Mutating a minibinder against a bacterial rhodanese domain-containing protein

The target was a bacterial rhodanese domain-containing protein: MKKVIELTPEQANEKIQQNNQVLFLDVRSCVEYKFVGHAVGSILVPWMDDPEWEVNPRFCHTVSALLVDRFDPLDAEIILICRSGSRSLDAGNALLKKGFKNISHITTGFEGHLDALKQRGNLDGWCYDDLPWEQC

The starting binder was: RLSLKKIFKIFSKKMKKVIDETKKKDLKVKVQELGNLIPLGVFREYKGKLISVMYVTASSDISEKELKELIEDFSKILFKILNGEIEY

A model of the two together, with the target as the first chain:
Amino acid sequence: MKKVIELTPEQANEKIQQNNQVLFLDVRSCVEYKFVGHAVGSILVPWMDDPEWEVNPRFCHTVSALLVDRFDPLDAEIILICRSGSRSLDAGNALLKKGFKNISHITTGFEGHLDALKQRGNLDGWCYDDLPWEQC
Amino acid sequence: RLSLKKIFKIFSKKMKKVIDETKKKDLKVKVQELGNLIPLGVFREYKGKLISVMYVTASSDISEKELKELIEDFSKILFKILNGEIEY
Repeated sequence: MKKVIELTPEQANEKIQQNNQVLFLDVRSCVEYKFVGHAVGSILVPWMDDPEWEVNPRFCHTVSALLVDRFDPLDAEIILICRSGSRSLDAGNALLKKGFKNISHITTGFEGHLDALKQRGNLDGWCYDDLPWEQC
Repeated sequence: RLSLKKIFKIFSKKMKKVIDETKKKDLKVKVQELGNLIPLGVFREYKGKLISVMYVTASSDISEKELKELIEDFSKILFKILNGEIEY
């Protein structure tokens, strides 16, 4: 059984910079993507979003539609990012269950994990690694 | 309907009080209109970027009474986060 491949932010960024056929997906909410900020080059496909905060039943369909003009959607290289790794793993597992084969996620996410002082951005994550990101 | 400027003013006033009580520095307040949603947030400035501490999202048609209630609830949680009492 295939598993979601684990990447650090640096490993993911290298893959994205070296290969223009990688689909880089941010699975956070619209508010997180625009208001909090997002990794440069990521495309927003929410796993859960405002106001319902329920798993998007059309998530896998939306991902497949993004790939319809490029490759067999099941064979595409997809890298997922969320806040700190939990939602991206769940989203990745949902894609695997639908037959997608080459799924990676960034284990530390965009904002990273909480440190000992209960703050994000001081331990790990895309922002902590000082990789390119922007706010809207 | 409340203007974005008035929402920012009400939110910023309350957040200044909470931030001062926790003695934290380098915190900024942000309010933005995103369609029918108005996120309200407190951020920490780091290397010229704003790193999210906490945010809440209001409907664009929120009343002033509802906004003040939302901000009061937000303030209680933010105070605990800034003092290291809870995780998010």

All structures and binding effects described here were computed, and none was measured.

As far as predicted binding went, the binder mutations Tyr46→His/Ile51→Leu were beneficial, and this became the working design. On strand 2, Tyr46 had made no steady contact, while His46 grazed target Asn122. On strand 3, Leu51 kept isoleucine's contact with target Trp133 and also reached Cys127. Leucine's different branching may have suited this nonpolar patch, although neither mutation was tested alone.

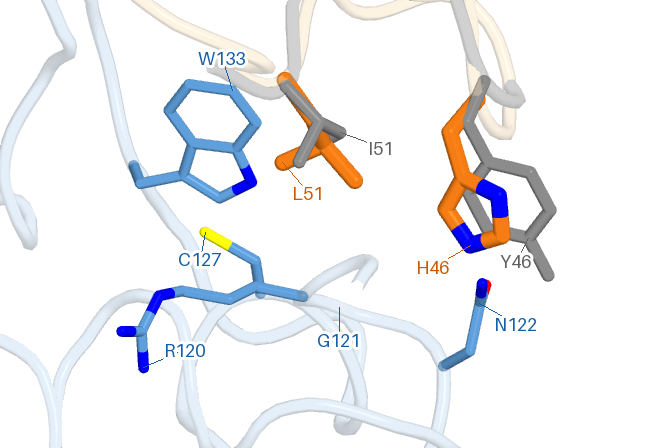
Ile51→Leu/Tyr46→His near target Asn122, Cys127 and Trp133, with old side chains gray, new ones orange and target residues blue. These views use one predicted model apiece and draw its polar contacts as dashes; the discussion ignores those that don't recur across predictions.

With Leu34→Ile/Thr57→Ser, the binder's modelled hold on the target was essentially unchanged, and the working design stayed. Binder residue 34, on strand 1, still met target Lys34 but traded target Val31 for Phe35, plausibly an even exchange of nonpolar contacts. Residue 57, on strand 3, skimmed target Val31 either way.

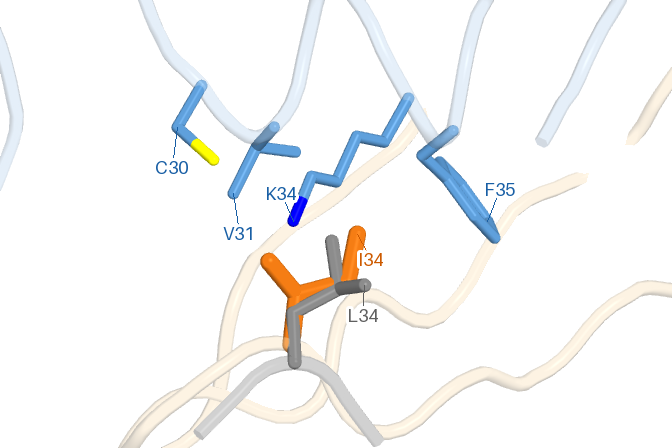
Leu34→Ile beside target Val31, Lys34 and Phe35.

The Thr22→Asn/Ile81→Val mutant was expected to bind more avidly than the working design, and replaced it. Residue 22, in helix 1, had no steady target contact in either form. In helix 2, Ile81 had brushed target Leu117, Lys118 and Gln119, whereas the smaller valine brushed only Gln119. These contacts did not explain the gain.

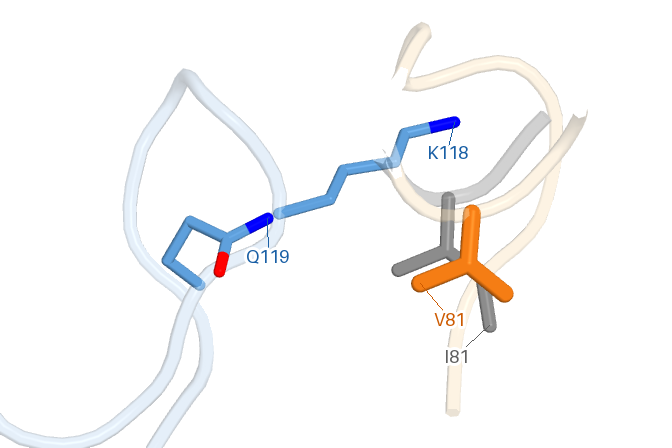
Ile81→Val beside target Lys118 and Gln119.

Lys30→Leu/Arg44→Trp was modelled next, appeared to impair binding severely, and was dropped. On strand 1, Leu30 still lay against target Phe35 but lacked lysine's hydrogen bond to its backbone. On strand 2, Trp44 rested against target Gln119 and Asn122, giving up arginine's bond to the Arg120 backbone. Binder Lys49 also lost its bond to target Trp133. New contacts, including a bond from binder Ser52 to target Glu111, apparently could not compensate.

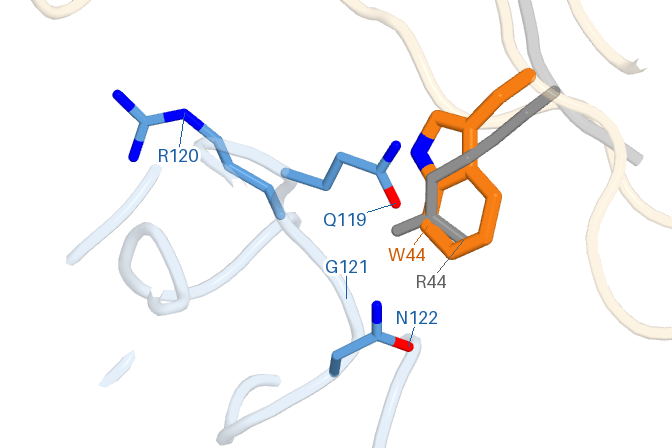
Arg44→Trp beside target Gln119, Arg120 and Asn122.

For predicted binding, Leu51→Lys/Glu87→Val was detrimental and was not kept. Lys51 retained target Trp133 but lost Cys127, suggesting that a charged tip suited this patch less well than leucine. In the binder's terminal loop, Val87 met target Leu114 and Lys118 as glutamate had. Binder Arg44 also lost its hydrogen bond to target Arg120.

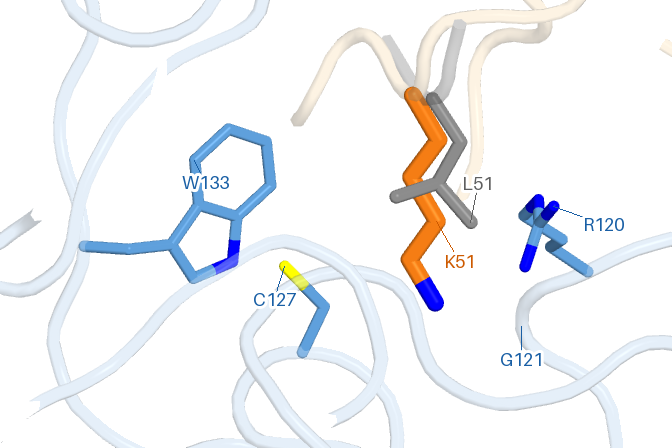
Leu51→Lys beside target Cys127 and Trp133.

With Pro39→Ala/Ser59→Lys, the computed grip stayed about the same, so the working design stood. On strand 2, Ala39 kept proline's contact with target Phe35 but lost Val31. Binder Thr57 now leaned against that valine, perhaps making up the difference. Residue 59, on strand 3, had no steady contact before or after.

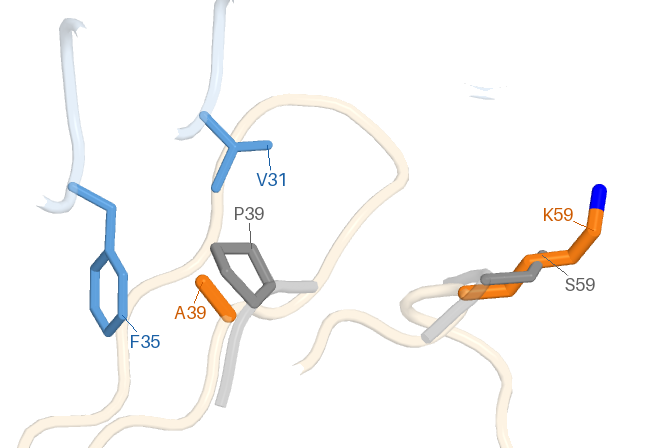
Pro39→Ala/Ser59→Lys with target Val31 and Phe35.

The Val31→Leu/Arg44→His mutant was predicted to bind far less avidly than the working design and was set aside. Binder residue 31, on strand 1, only grazed target Phe35 in either form. His44 kept the hydrogen bond to the target's Arg120 backbone and added contact with Gln119, while binder Ser52 gained a bond to target Glu111. The contacts left this large loss unexplained.

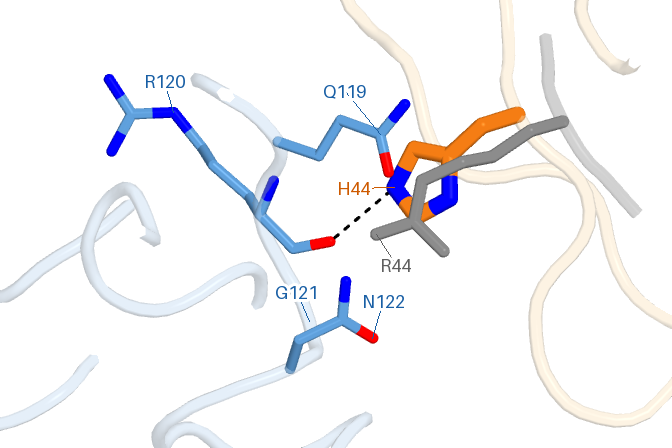
Arg44→His beside target Gln119 and Arg120.

When modelled, Gln32→Glu/Ser59→Lys appeared to leave binding unaffected and was not adopted. On strand 1, Glu32 stayed against target Phe35 but lost the hydrogen bond to the Cys136 backbone, as might be expected when an amide becomes a carboxylate. Lys59 again found no steady partner. The bond to target Cys136 therefore seemed dispensable.

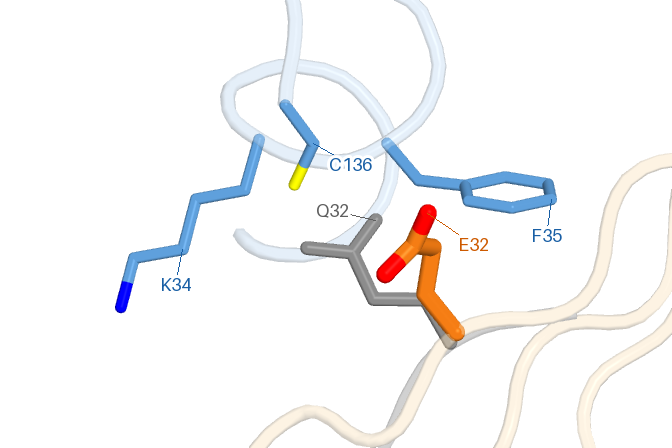
Gln32→Glu beside target Phe35 and Cys136.

In terms of computed affinity, Leu40→Phe/Val81→Ser was harmful, and the working design remained. Residue 40, on strand 2, had only glancing contact with target Phe35 in both forms. Ser81 lightly touched target Leu117 and Lys118 as well as valine's neighbor, Gln119. Such faint contacts offered no clear cause.

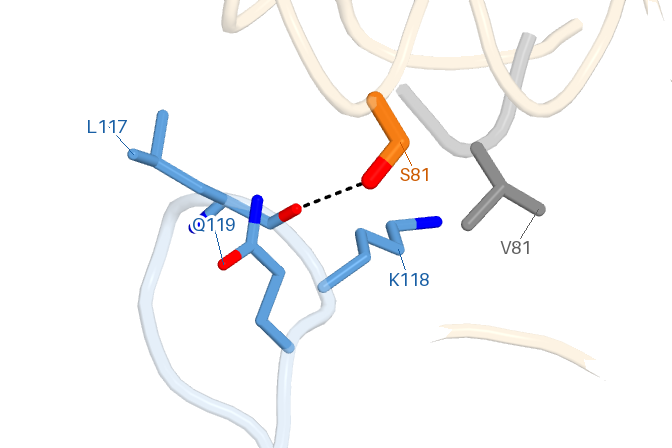
Val81→Ser beside target Leu117, Lys118 and Gln119.

With Leu50→Ile/Tyr88→Phe, the predicted hold loosened greatly, and the pair was discarded. Leu50, on strand 3, had made a backbone hydrogen bond to target Gln135, and the terminal Tyr88 had made one to target Arg120. Both gave way to marginal contacts, and binder Lys49 lost its bond to target Trp133, although binder Ser52 gained one to target Glu111. Even conservative side-chain changes could apparently disturb backbone pairing.

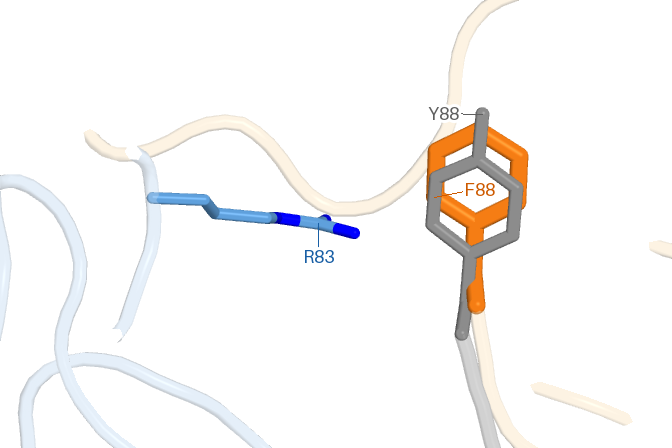
Tyr88→Phe beside target Arg83.

The Lys30→Arg/Arg44→Ala mutant was expected to bind less avidly than the working design and went no further. Arg30 reproduced lysine's packing and hydrogen bond with target Phe35. The short Ala44 lost the bond to target Arg120 and made no steady contact, while binder Leu51 parted from target Trp133. This pointed toward position 44 without isolating it.

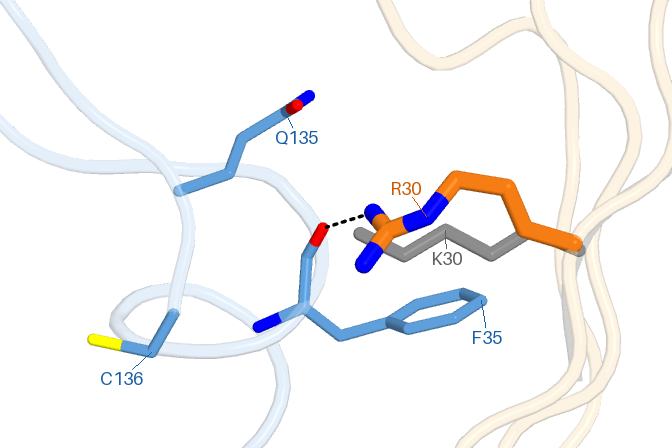
Lys30→Arg beside target Phe35, Gln135 and Cys136.

In the model, Gly84→Ala/Glu85→Thr appeared to weaken binding sharply and was rejected. In the terminal loop, Gly84 had skimmed target Lys118 and Glu85 had lacked a steady partner, whereas both replacements brushed target Leu117. Further along, binder Glu87 lost target Leu114 and Lys118, and binder Tyr88 lost its bond to target Arg120. Glycine's backbone freedom may have been what let this tail settle.

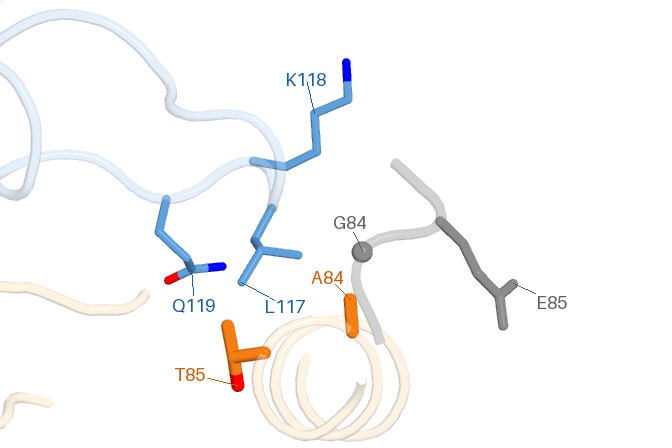
Gly84→Ala/Glu85→Thr beside target Leu117, Lys118 and Gln119.

As far as predicted binding went, Gly41→Tyr/Gly84→Asp was strongly detrimental and was not retained. Gly41, on strand 2, had grazed target Phe35, and Gly84 had grazed target Lys118. The mutant could not be placed reliably on the target, so crowding by tyrosine or a stiffer loop remained conjecture.

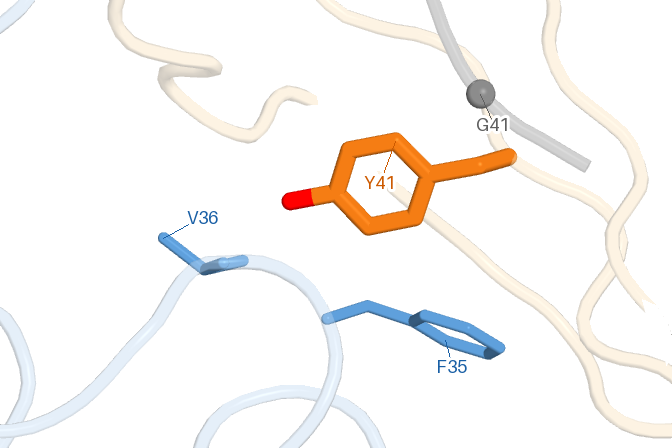
Gly41→Tyr beside target Phe35 and Val36.

With Gln32→Phe/Pro39→Val, the modelled hold became much looser, leaving the working design in place. Both original residues had lain against target Phe35, with binder Gln32 also bonding to target Cys136 and binder Pro39 meeting target Val31. No trustworthy arrangement of the complex emerged, though added bulk around Phe35 was one possible cause.

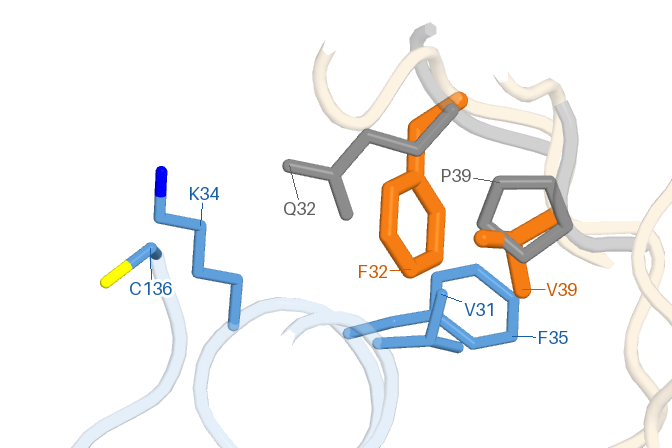
Gln32→Phe/Pro39→Val laid onto the earlier design's pose, near target Val31, Phe35 and Cys136.

The Gln32→Lys/Phe43→Lys mutant was predicted to bind far more weakly than the working design and was dropped. Binder Gln32 and Phe43, the latter on strand 2, had both rested against target Phe35. The new binding geometry was uncertain, but two charged lysines were plausibly poor company for the nonpolar surface there.

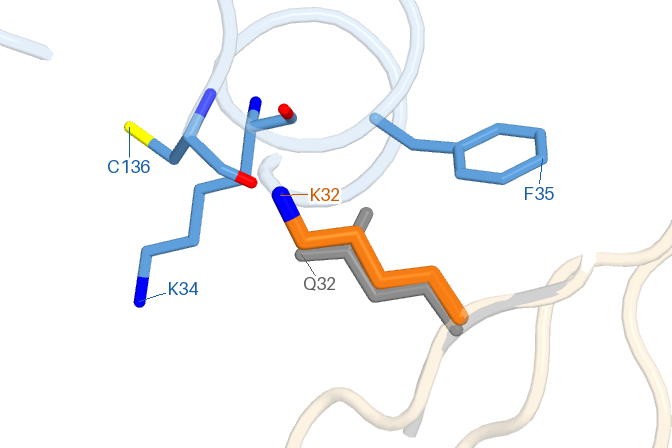
Gln32→Lys laid onto the earlier design's pose, near target Lys34, Phe35 and Cys136.

Modelling Arg44→Glu/Glu85→Lys suggested greatly impaired binding, and the working design stayed. Glu44 lost the hydrogen bond to the target's Arg120 backbone, which a carboxylate cannot donate, and found no other steady contact. Loop residue 85 remained without a partner. A new backbone bond from binder Val81 to target Gln119 seemingly could not offset the two charge reversals.

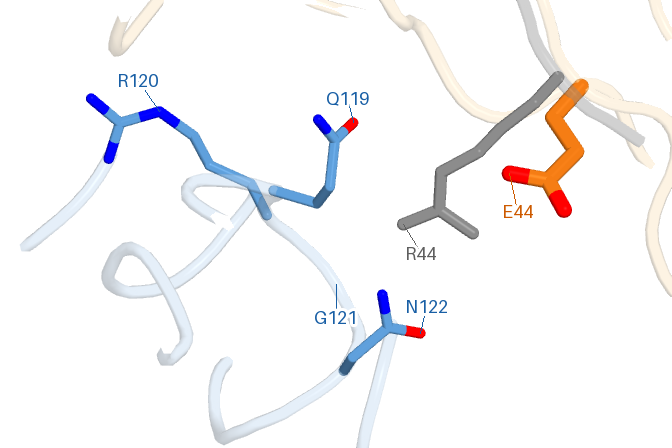
Arg44→Glu beside target Gln119, Arg120 and Asn122.

For computed binding, Lys30→Arg/Pro39→Thr was highly detrimental and was not kept. Lys30 and Pro39 had both engaged target Phe35, and the mutant had no dependable placement from which to read new contacts. Since Arg30 had earlier preserved its contacts and Ala39 had been tolerated, suspicion fell on threonine, which like valine branches close to the backbone. Neither branched residue was tested alone.

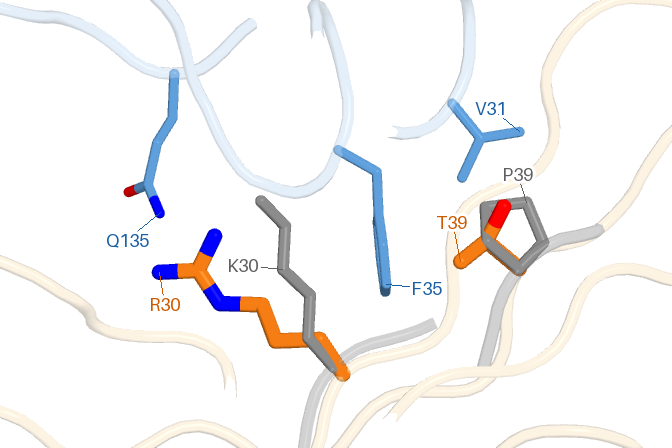
Lys30→Arg/Pro39→Thr laid onto the earlier design's pose, near target Val31, Phe35 and Gln135.

The best design overall carried Thr22→Asn/Tyr46→His/Ile51→Leu/Ile81→Val. It was predicted to bind far better than the starting binder, through a confidently modelled interface that also included a salt bridge from binder Lys47 to target Asp130.

Its sequence was: RLSLKKIFKIFSKKMKKVIDENKKKDLKVKVQELGNLIPLGVFREHKGKLLSVMYVTASSDISEKELKELIEDFSKILFKVLNGEIEY

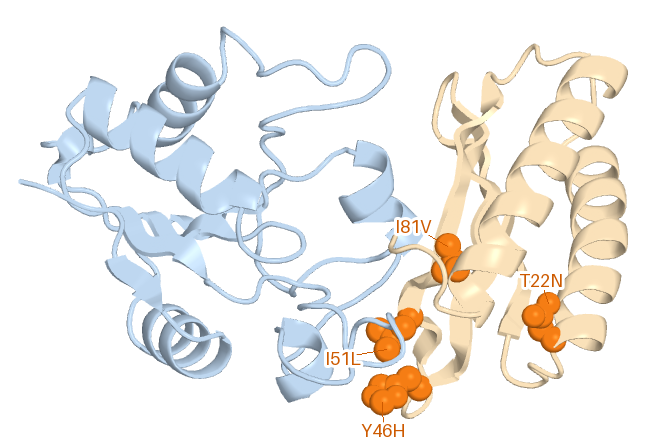
The final complex, with the target pale blue, the binder pale orange and side chains that differ from the start as orange spheres.

The predictions favored a binder whose strands covered the target's nonpolar Val31, Phe35 and Val36. Binder Lys30, Gln32, Pro39, Phe43 and Tyr55 surrounded target Phe35, with binder Leu34 and Ser52 alongside. The apparent preferences were a long hydrogen-bond donor at 30, glutamine or glutamate at 32, an aliphatic residue at 34, proline or alanine at 39, and an aromatic ring at 43. Elsewhere, the favored binder set Leu51 against target Cys127 and Trp133, and hydrogen-bonded through Arg44, Lys49, Leu50 and Tyr88 to target Arg120, Trp133 and Gln135. It also kept Asn22, His46 and Val81, whose contributions were unclear.

Every design that replaced binder Arg44 was predicted to bind worse, even the one that kept its hydrogen bond. The predictions also disfavored designs with phenylalanine at 32 or 40, valine or threonine at 39, lysine at 32, 43 or 51, serine at 81, replacements for Gly41 or Gly84, or lost backbone bonds at 50 and 88. Because the mutations came in pairs, each of these single-position preferences remained an inference.